Nanobody variants against an ArsR family transcriptional regulator

Target, an ArsR family transcriptional regulator from Halobacteria: MSGDSDDAELLALLEDDYAREILTATSAQPMSAERLSQHCDASDSTIYRRVDRLKDHDLIDEQTQFDPDGHHYSVYVSCLESVTVTFEDGEYRIELERRRPAEEDPADRFTRMWQDL

Starting nanobody, numbered sequentially along the chain: QVQLQESGGGLVQPGGSLRLSCAASGFTLKDAILFWVRQAPGEGREWVSVILAFDGEPIYADSVKGRFTIARDNVKNTLYLLMDSLKSDDTAVYYCAAIRFDLLLGGMRSHWGQGTQVTVSS

In silico complex, binder last:
Amino acid sequence: MSGDSDDAELLALLEDDYAREILTATSAQPMSAERLSQHCDASDSTIYRRVDRLKDHDLIDEQTQFDPDGHHYSVYVSCLESVTVTFEDGEYRIELERRRPAEEDPADRFTRMWQDL
Amino acid sequence: QVQLQESGGGLVQPGGSLRLSCAASGFTLKDAILFWVRQAPGEGREWVSVILAFDGEPIYADSVKGRFTIARDNVKNTLYLLMDSLKSDDTAVYYCAAIRFDLLLGGMRSHWGQGTQVTVSS
């Protein structure tokens, strides 16, 4: 059930430059907070704050990966497929289409991205 | 200006080898998703191999696994495709391509080279 305050929070999130950049980058490939910090030229705390807001709206998923030494770390993958904003009869609506981020063969993920190029 | 320039194509016999090079200028290859695409006569473009941004593992299309190797040289800012055990089906124009992220507005921008011809014939 989406209320006006939820739509307002979602609009504010999508207006945020870092949130959009995080969504764009994690649509192309899974990215750790460290790589997102480097990519966006932002502090770790800035990245984590936006990731938390994106997770609150189910727009990004957190997955566990392992480095060669056996330590695990988080990577983030966008769940956003599309955003539709309509304005009719003085009423403002935001509709999100999400894709479920299943663990996916990297070749299949790139093929899907390639088809959108 | 961002430019990608391929070289190293040519005529080779089946079972032979070639090394394609793609020199980049105007951006650092490390920060981009890099890939090779080929287009055979009368066919659409098909991706062949990919290196994801920030030193991701190479990804290969099934048709070239075990025969082709993609590599990036960050010092020379050059992408390579090492092709072994070439078959007549590998005959195509090969393009180097990069996807860069736009930090200001978000989104992705693709850049393409002009292509280099690879011909495998007996």

All structures and binding outcomes here are computed predictions, not measurements.

1. Problem: What does the nanobody replacement Phe101→Ser do to predicted affinity for the target? Solution: It lowers it. In CDR3, Phe101 rests against target Thr24, Ala25, Ala28 and His39, whereas the serine mutant cannot be placed reliably. A small polar side chain probably cannot cover this helical surface as the ring does. The starting design remains the running best.

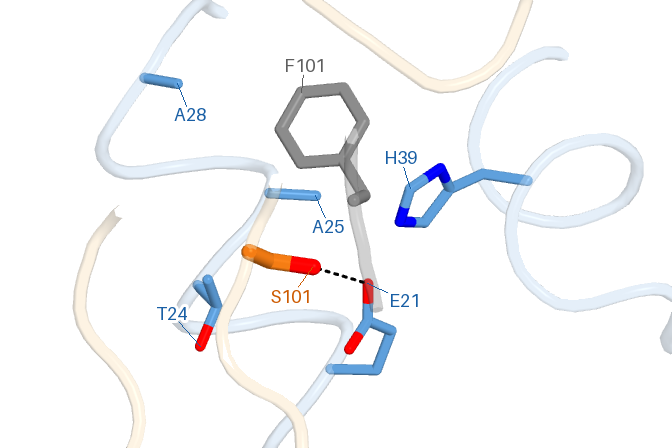
Phe101→Ser, with the old side chain gray, the new one orange, and target Glu21, Thr24, Ala25, Ala28 and His39 blue. Throughout, dashed lines are the polar contacts of just the one model drawn; the text follows the consensus of the predictions, so the two can differ.

2. Problem: For Val50→Ile/Leu52→Phe/Asp55→Pro, which way does predicted binding move? Solution: Downward, so the mutant is dropped. In CDR2, Val50 meets target Phe110, Leu52 meets target Gln29, and Asp55 grazes target Arg35. The mutant has no dependable binding geometry. Larger side chains at 50 and 52 may crowd the interface, but the three effects cannot be separated.

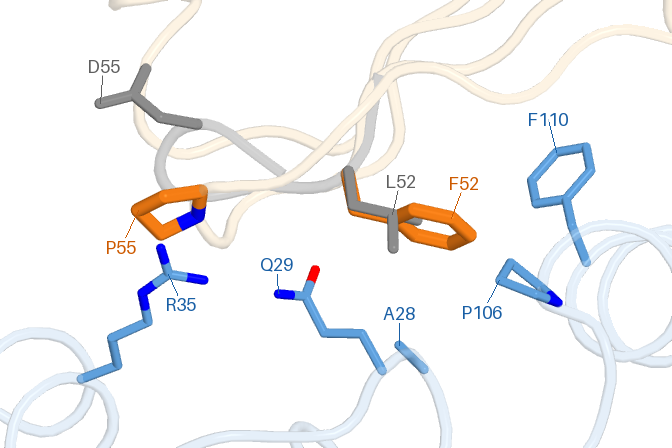
Leu52→Phe/Asp55→Pro, overlaid on the earlier pose, with target Gln29, Arg35 and Phe110.

3. Problem: How does Val50→Trp/Gly106→Asn/Gly107→Ser rate as a change to binding? Solution: Harmful, by prediction, and it is not kept. Val50 originally touches target Phe110, while in CDR3 Gly106 skims target Thr24 and the Gly107 backbone hydrogen-bonds to it. No convincing complex emerges for the mutant. The bulk of tryptophan or the loss of flexible glycines could be responsible.

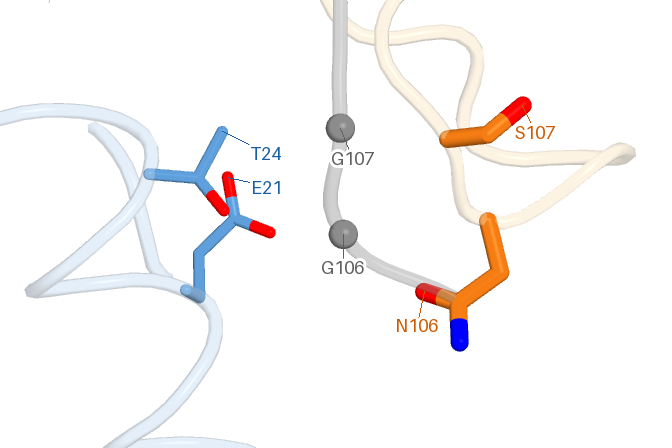
Gly106→Asn/Gly107→Ser, overlaid on the earlier pose, with target Glu21 and Thr24.

4. Problem: What does Phe54→Tyr/Asp55→Pro/Asp102→Gly do to the nanobody's modelled affinity? Solution: It raises it, and this mutant becomes the running best. Position 54 in CDR2 trades packing against target Met31 and His39 for a backbone hydrogen bond to target Arg35, which Pro55 only grazes, as aspartate does. Asp102 has no steady partner, but Gly102 brushes target Glu21, Thr24 and His39. Nanobody Ile33 also gains target Ala28, and Leu52 and Ile59 gain target Phe110. Removing a negative charge near target Glu21 may help, though no replacement is isolated.

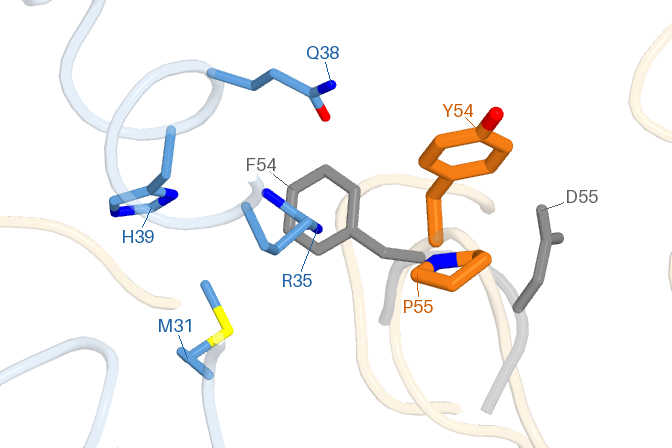
Phe54→Tyr/Asp55→Pro with target Met31, Arg35, Gln38 and His39.

5. Problem: Is predicted binding diminished in the Ile33→Val/Gly107→Gln/Met108→Val mutant? Solution: Yes, greatly, and the running best stands. Beforehand, Ile33 in CDR1 contacts target Ala28 and Phe110, Gly107 skims target Thr24, and Met108 lies against target Ser27 and Ala28. The mutant's placement is uncertain. The two shorter valines may leave gaps around target Ala28, and glutamine may not fit where glycine does.

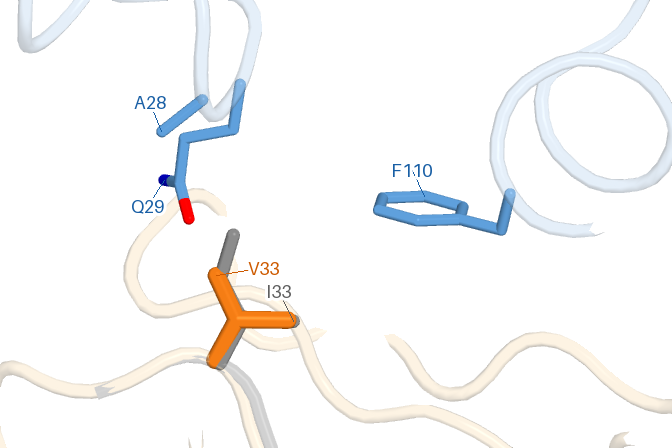
Ile33→Val, overlaid on the earlier pose, with target Ala28, Gln29 and Phe110.

6. Problem: What does Leu103→Ile do to computed affinity for the target? Solution: It raises it, and Ile103 joins the running best. Both versions of this CDR3 residue lie against target Asp17, Arg20 and Glu21, with a backbone hydrogen bond to that glutamate. The contacts therefore do not explain the gain. Isoleucine branches closer to the backbone and might steady the loop.

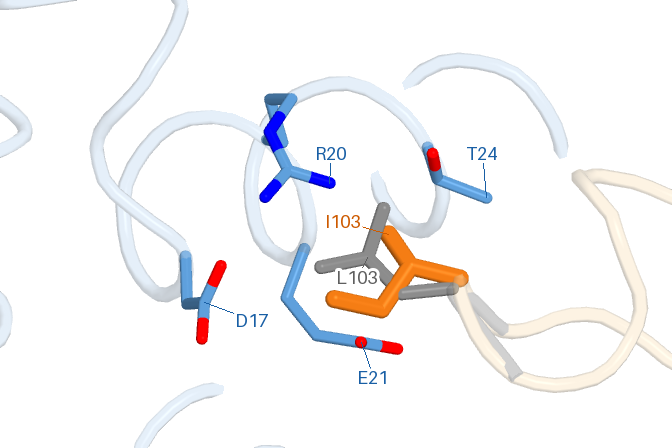
Leu103→Ile with target Asp17, Arg20, Glu21 and Thr24.

7. Problem: For Phe35→Trp/Ala53→Trp/Ile103→Asn, in which direction does modelled binding change, if at all? Solution: Sharply downward, so nothing is kept. In the running best, Phe35 meets target Phe110, the Ala53 backbone hydrogen-bonds to target Gln29, and Ile103 covers target Asp17, Arg20 and Glu21. The mutant finds no trustworthy orientation. Two tryptophans may overfill the interface while asparagine removes nonpolar surface.

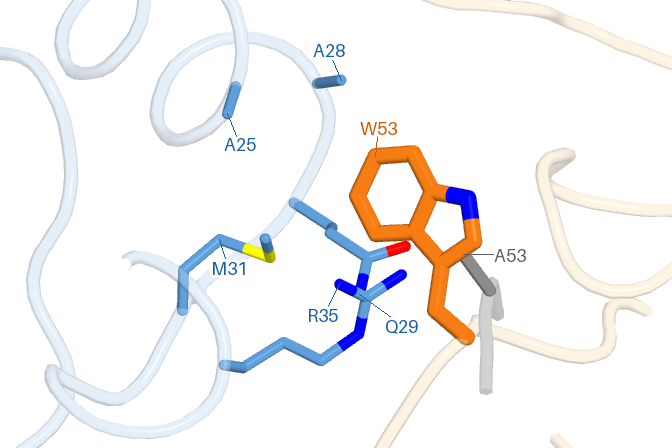
Ala53→Trp, overlaid on the earlier pose, with target Ala28, Gln29, Met31 and Arg35.

8. Problem: How does Leu52→Tyr rate as a change to binding? Solution: Very harmful in the prediction, so leucine stays. Leu52 sits against target Gln29 and Phe110. Tyrosine contacts target Gln29 and Pro106 and hydrogen-bonds to the backbone of target Pro106 and Phe110. Elsewhere, Ile33 gains target Met113 and Phe35 gains target Trp114. However, Tyr54 loses its bond to target Arg35, Ile59 leaves target Phe110, and Ile103 leaves target Arg20. The ring seems to shift the interface at a cost the new bonds do not repay.

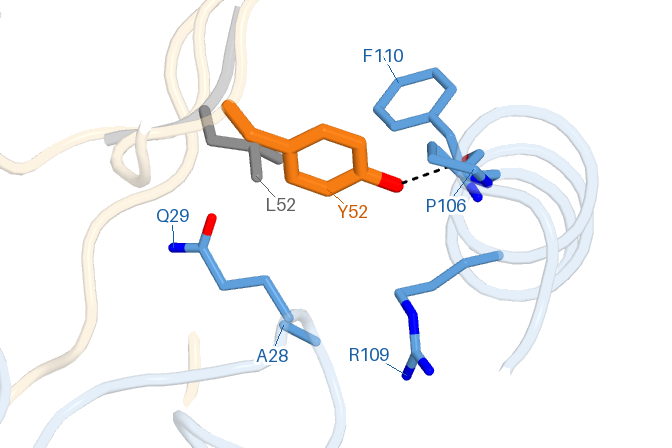
Leu52→Tyr with target Gln29, Pro106, Arg109 and Phe110.

9. Problem: What does Ala53→Gln do to the nanobody's expected affinity? Solution: It lowers it greatly, and alanine is retained. Ala53 hydrogen-bonds to target Gln29 through its backbone. Glutamine could in principle do the same, yet the mutant cannot be positioned with confidence. This suggests that the close backbone approach leaves little room for a long side chain.

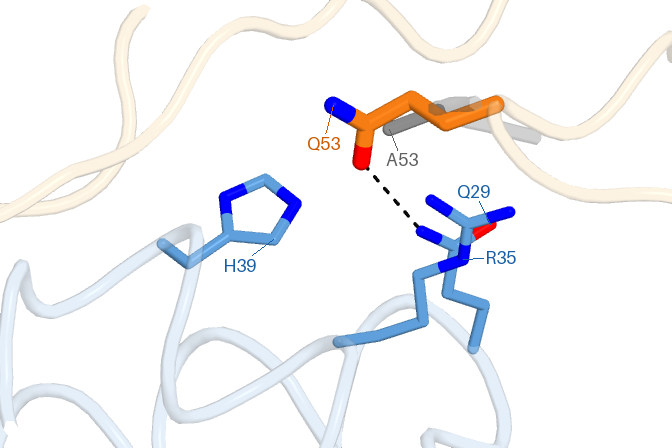
Ala53→Gln with target Gln29, Arg35 and His39.

10. Problem: Is computed binding diminished in the Ile33→Tyr/Phe101→Tyr mutant? Solution: Yes, severely, and neither replacement is kept. In the running best, Ile33 touches target Ala28 and Gln29, and Phe101 touches target Ala25, Ala28 and His39. The mutant yields no reliable complex. Enlarging two neighbours of the same target alanine may cause crowding, though the share of each is unknown.

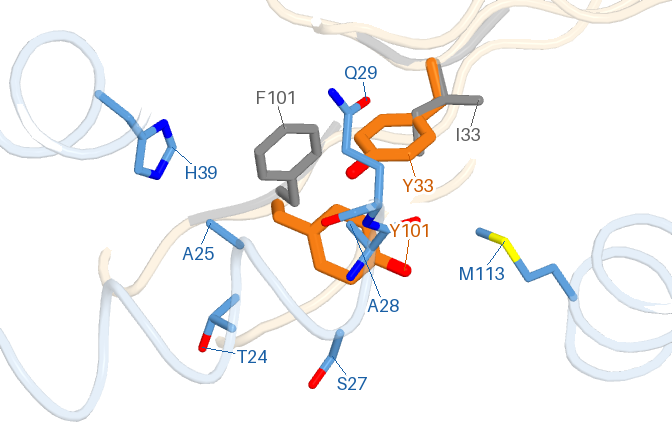
Ile33→Tyr/Phe101→Tyr, overlaid on the earlier pose, with target Ala25, Ala28, Gln29 and His39.

11. Problem: What does Val50→Ile/Tyr54→Asp/Phe101→Trp do to predicted affinity for the target? Solution: It lowers it steeply, leaving the running best unchanged. Ile50 still meets target Phe110, and Asp54 keeps the backbone bond to target Arg35. Trp101 adds target Thr24 and Gln29 to the phenylalanine's contacts, while framework Arg45 loses target Trp114. These changes do not clearly explain so large a drop, but they show that touching more residues need not mean fitting better.

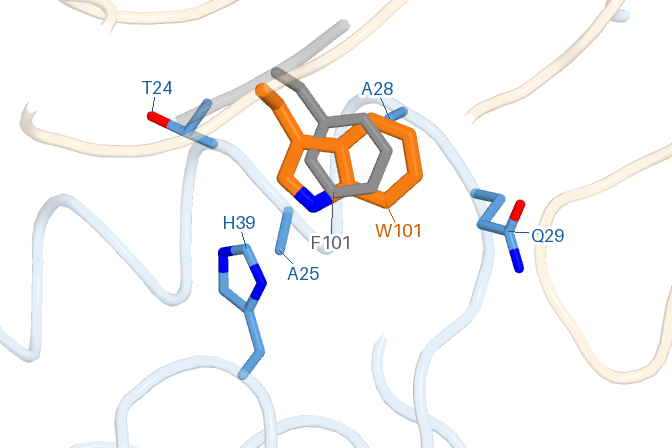
Phe101→Trp with target Thr24, Ala25, Ala28, Gln29 and His39.

12. Problem: For Met108→Leu, which way does predicted binding move? Solution: Far downward, so methionine stays. Met108 in CDR3 reaches target Ser27 and Ala28, whereas leucine settles on target Thr24. Nearby, Gly102 gains a backbone hydrogen bond to target Glu21, and Ile103 exchanges target Arg20 for target Tyr18. Both side chains are hydrophobic, so methionine's longer, unbranched shape is probably what suits this spot.

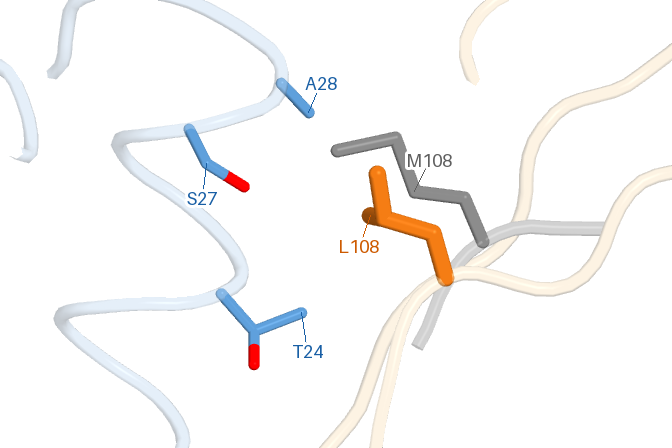
Met108→Leu with target Thr24, Ser27 and Ala28.

13. Problem: How does Ala97→Val/Phe101→Tyr rate as a change to binding? Solution: Harmful, as modelled, and it is set aside. Ala97, at the base of CDR3, has no lasting target contact, while valine reaches target Trp114. Tyr101 keeps the phenylalanine's contacts with target Ala25, Ala28 and His39. No lost contact accounts for the decline. The added hydroxyl may be poorly accommodated, or valine may crowd its surroundings.

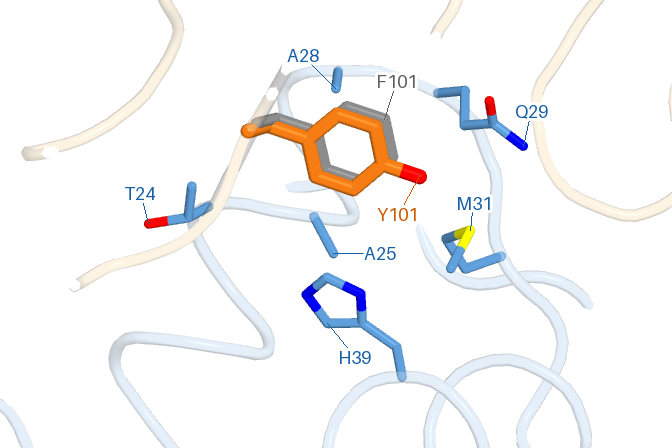
Phe101→Tyr with target Ala25, Ala28, Met31 and His39.

14. Problem: What does Ile33→His/Ala53→Gln/Gly102→Tyr do to the nanobody's computed affinity? Solution: It lowers it greatly, and the mutant is dropped. Beforehand, Ile33 rests on target Ala28 and Gln29, the Ala53 backbone bonds to that glutamine, and Gly102 brushes target Glu21, Thr24 and His39. Afterwards, no orientation is well supported. Ala53→Gln is damaging alone in mutant 9, so this result says little about the other two replacements.

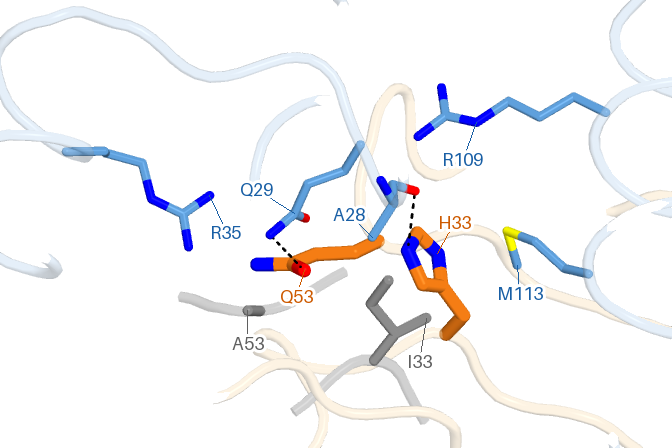
Ile33→His/Ala53→Gln with target Ala28, Gln29, Arg35 and Met113.

15. Problem: Is modelled binding diminished in the Met108→Lys mutant? Solution: Yes, by a wide margin, and the running best holds. Methionine lies over target Ser27 and Ala28, but with lysine the complex is too uncertain to assign contacts. Lysine is also long and unbranched, so its charge is the likely difficulty. Together with mutant 12, this suggests a need for both reach and nonpolar character.

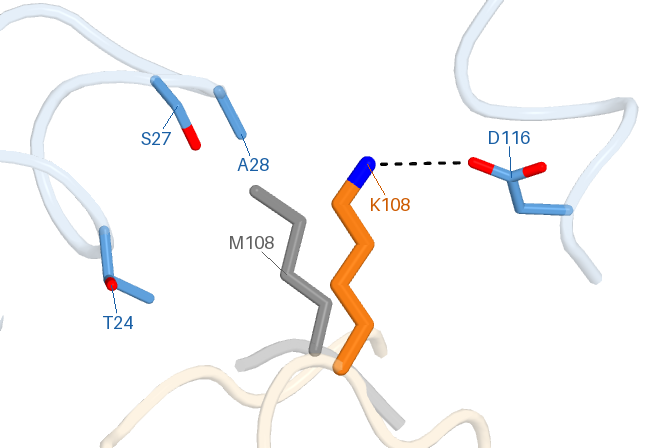
Met108→Lys with target Thr24, Ser27, Ala28 and Asp116.

16. Problem: What does Leu52→Phe do to expected affinity for the target? Solution: It lowers it sharply, and leucine is retained. Leu52 fits against target Gln29 and Phe110, while the phenylalanine mutant has no dependable placement. Since tyrosine also fares badly here, the aromatic ring's size and rigidity are a likelier cause than tyrosine's hydroxyl.

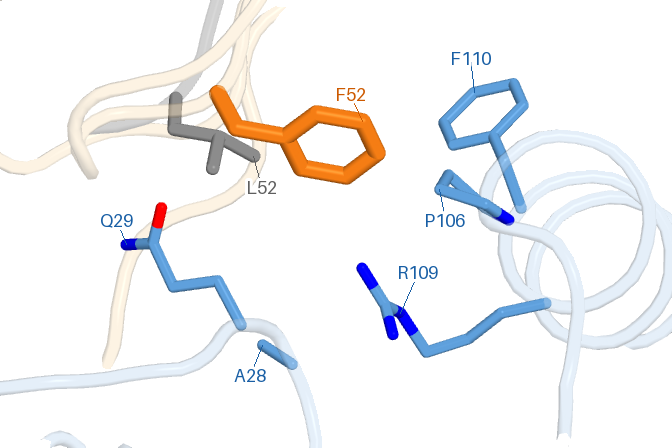
Leu52→Phe with target Gln29, Pro106, Arg109 and Phe110.

17. Problem: For Phe35→Tyr/Pro55→Asp, in which direction does computed binding change, if at all? Solution: Strongly upward, and this mutant becomes the running best. Tyr35 in CDR1 keeps the contact with target Phe110 and adds packing and a hydrogen bond to target Trp114. Where proline only grazes target Arg35, the restored Asp55 makes a backbone hydrogen bond to it. Tyr54 now lies against target Met31 and Gln38 and hydrogen-bonds to target His39. Meanwhile, Arg45 loses target Trp114, and Leu52 and Ile59 lose target Phe110. The new contacts plausibly outweigh these losses, but neither replacement can take sole credit.

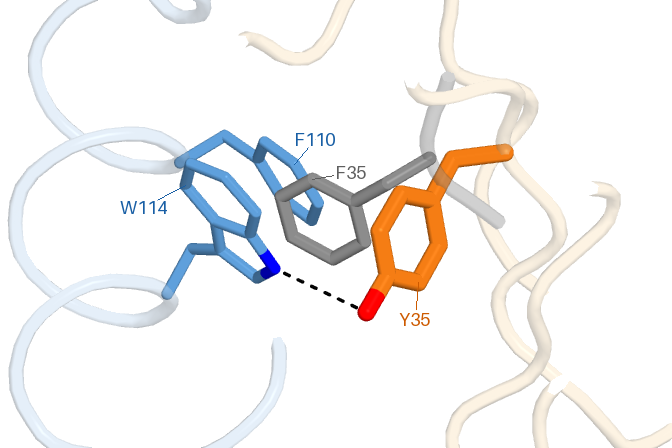
Phe35→Tyr with target Phe110 and Trp114.

18. Problem: How does Tyr35→Arg/Ile59→Leu rate as a change to binding? Solution: Very harmful, by prediction, so it is not carried forward. Tyr35 engages target Phe110 and Trp114, hydrogen-bonding to the latter, and Ile59 in CDR2 covers target Pro106 and Ala107. The mutant cannot be placed reliably. A flexible, charged arginine probably replaces the ring poorly in this aromatic cluster, although leucine may contribute.

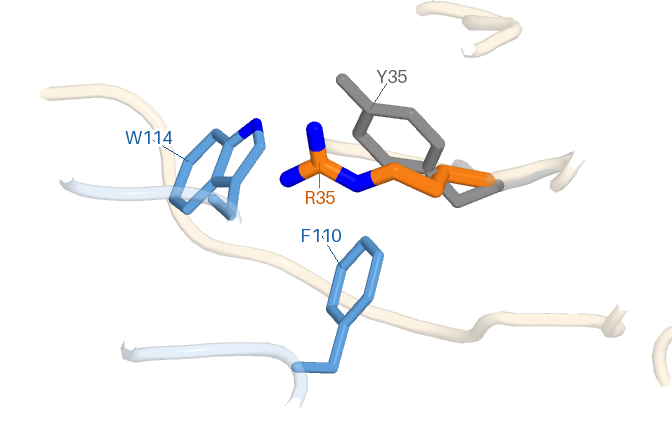
Tyr35→Arg, overlaid on the earlier pose, with target Phe110 and Trp114.

19. Problem: What does Gly102→Gln do to the nanobody's predicted affinity? Solution: It lowers it greatly, and glycine stays. Gly102 lightly touches target Glu21, Thr24 and His39, while glutamine finds no consistent partner. Ile103 also loses target Asp17 and Arg20, and Ile33 loses target Gln29. Glutamine is neutral, so avoiding aspartate's charge seems insufficient here. Glycine's small size or backbone freedom probably lets CDR3 sit close to the target.

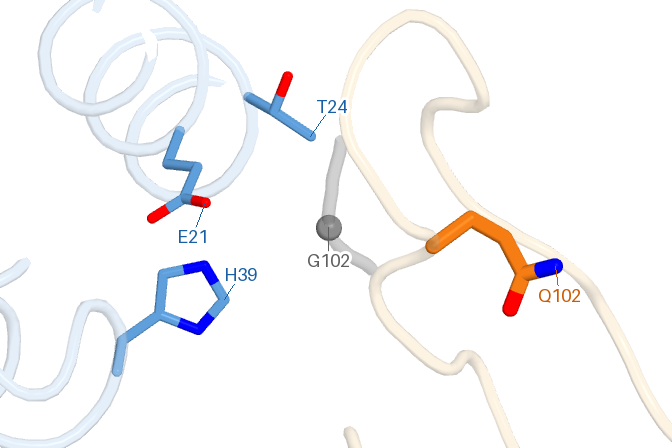
Gly102→Gln with target Glu21, Thr24 and His39.

The best design overall is mutant 17, which differs from the start by Phe35→Tyr/Phe54→Tyr/Asp102→Gly/Leu103→Ile. It is predicted to bind far better than the start, and its interface is modelled with confidence.

Final nanobody: QVQLQESGGGLVQPGGSLRLSCAASGFTLKDAILYWVRQAPGEGREWVSVILAYDGEPIYADSVKGRFTIARDNVKNTLYLLMDSLKSDDTAVYYCAAIRFGILLGGMRSHWGQGTQVTVSS

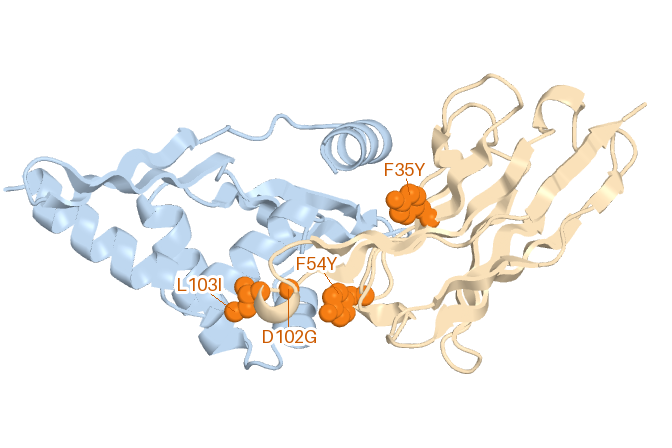
The whole final complex, with the target pale blue, the nanobody pale orange, and side chains that differ from the start as orange spheres.

Against this target, the predictions favor an aromatic and aliphatic surface around target Phe110 and Trp114. Nanobody Tyr35 and Trp47 contact both rings and hydrogen-bond to target Trp114 and Thr111, respectively. Nanobody Val37, Val50 and Trp112 complete the cluster, flanked by Ile59 on target Pro106 and Ala107 and by Ile99 on target Met113 and Leu117. Positions 37, 47, 99 and 112 are never varied, so their importance is inferred from contacts alone.

Around target Ala28 and Gln29, the predictions favor aliphatic side chains of modest size: isoleucine at nanobody position 33, leucine at 52 and alanine at 53. Beside these, Tyr54 and Asp55 offer backbone hydrogen bonds to target Arg35, and the tyrosine also bonds to target His39. In CDR3, the preferred set is phenylalanine at 101 over target Ala25, Ala28 and His39, glycine at 102, isoleucine at 103 along target Asp17, Arg20 and Glu21, and methionine at 108 against target Ser27 and Ala28.

The clearest things to avoid in the nanobody, each disfavored as a single replacement, are phenylalanine or tyrosine at 52, glutamine at 53 or 102, serine at 101, and leucine or lysine at 108. Larger rings at 101 also fare poorly, though they appear only alongside other changes. Overall, the predictions favor a close fit and hydrogen bonds added with little extra bulk.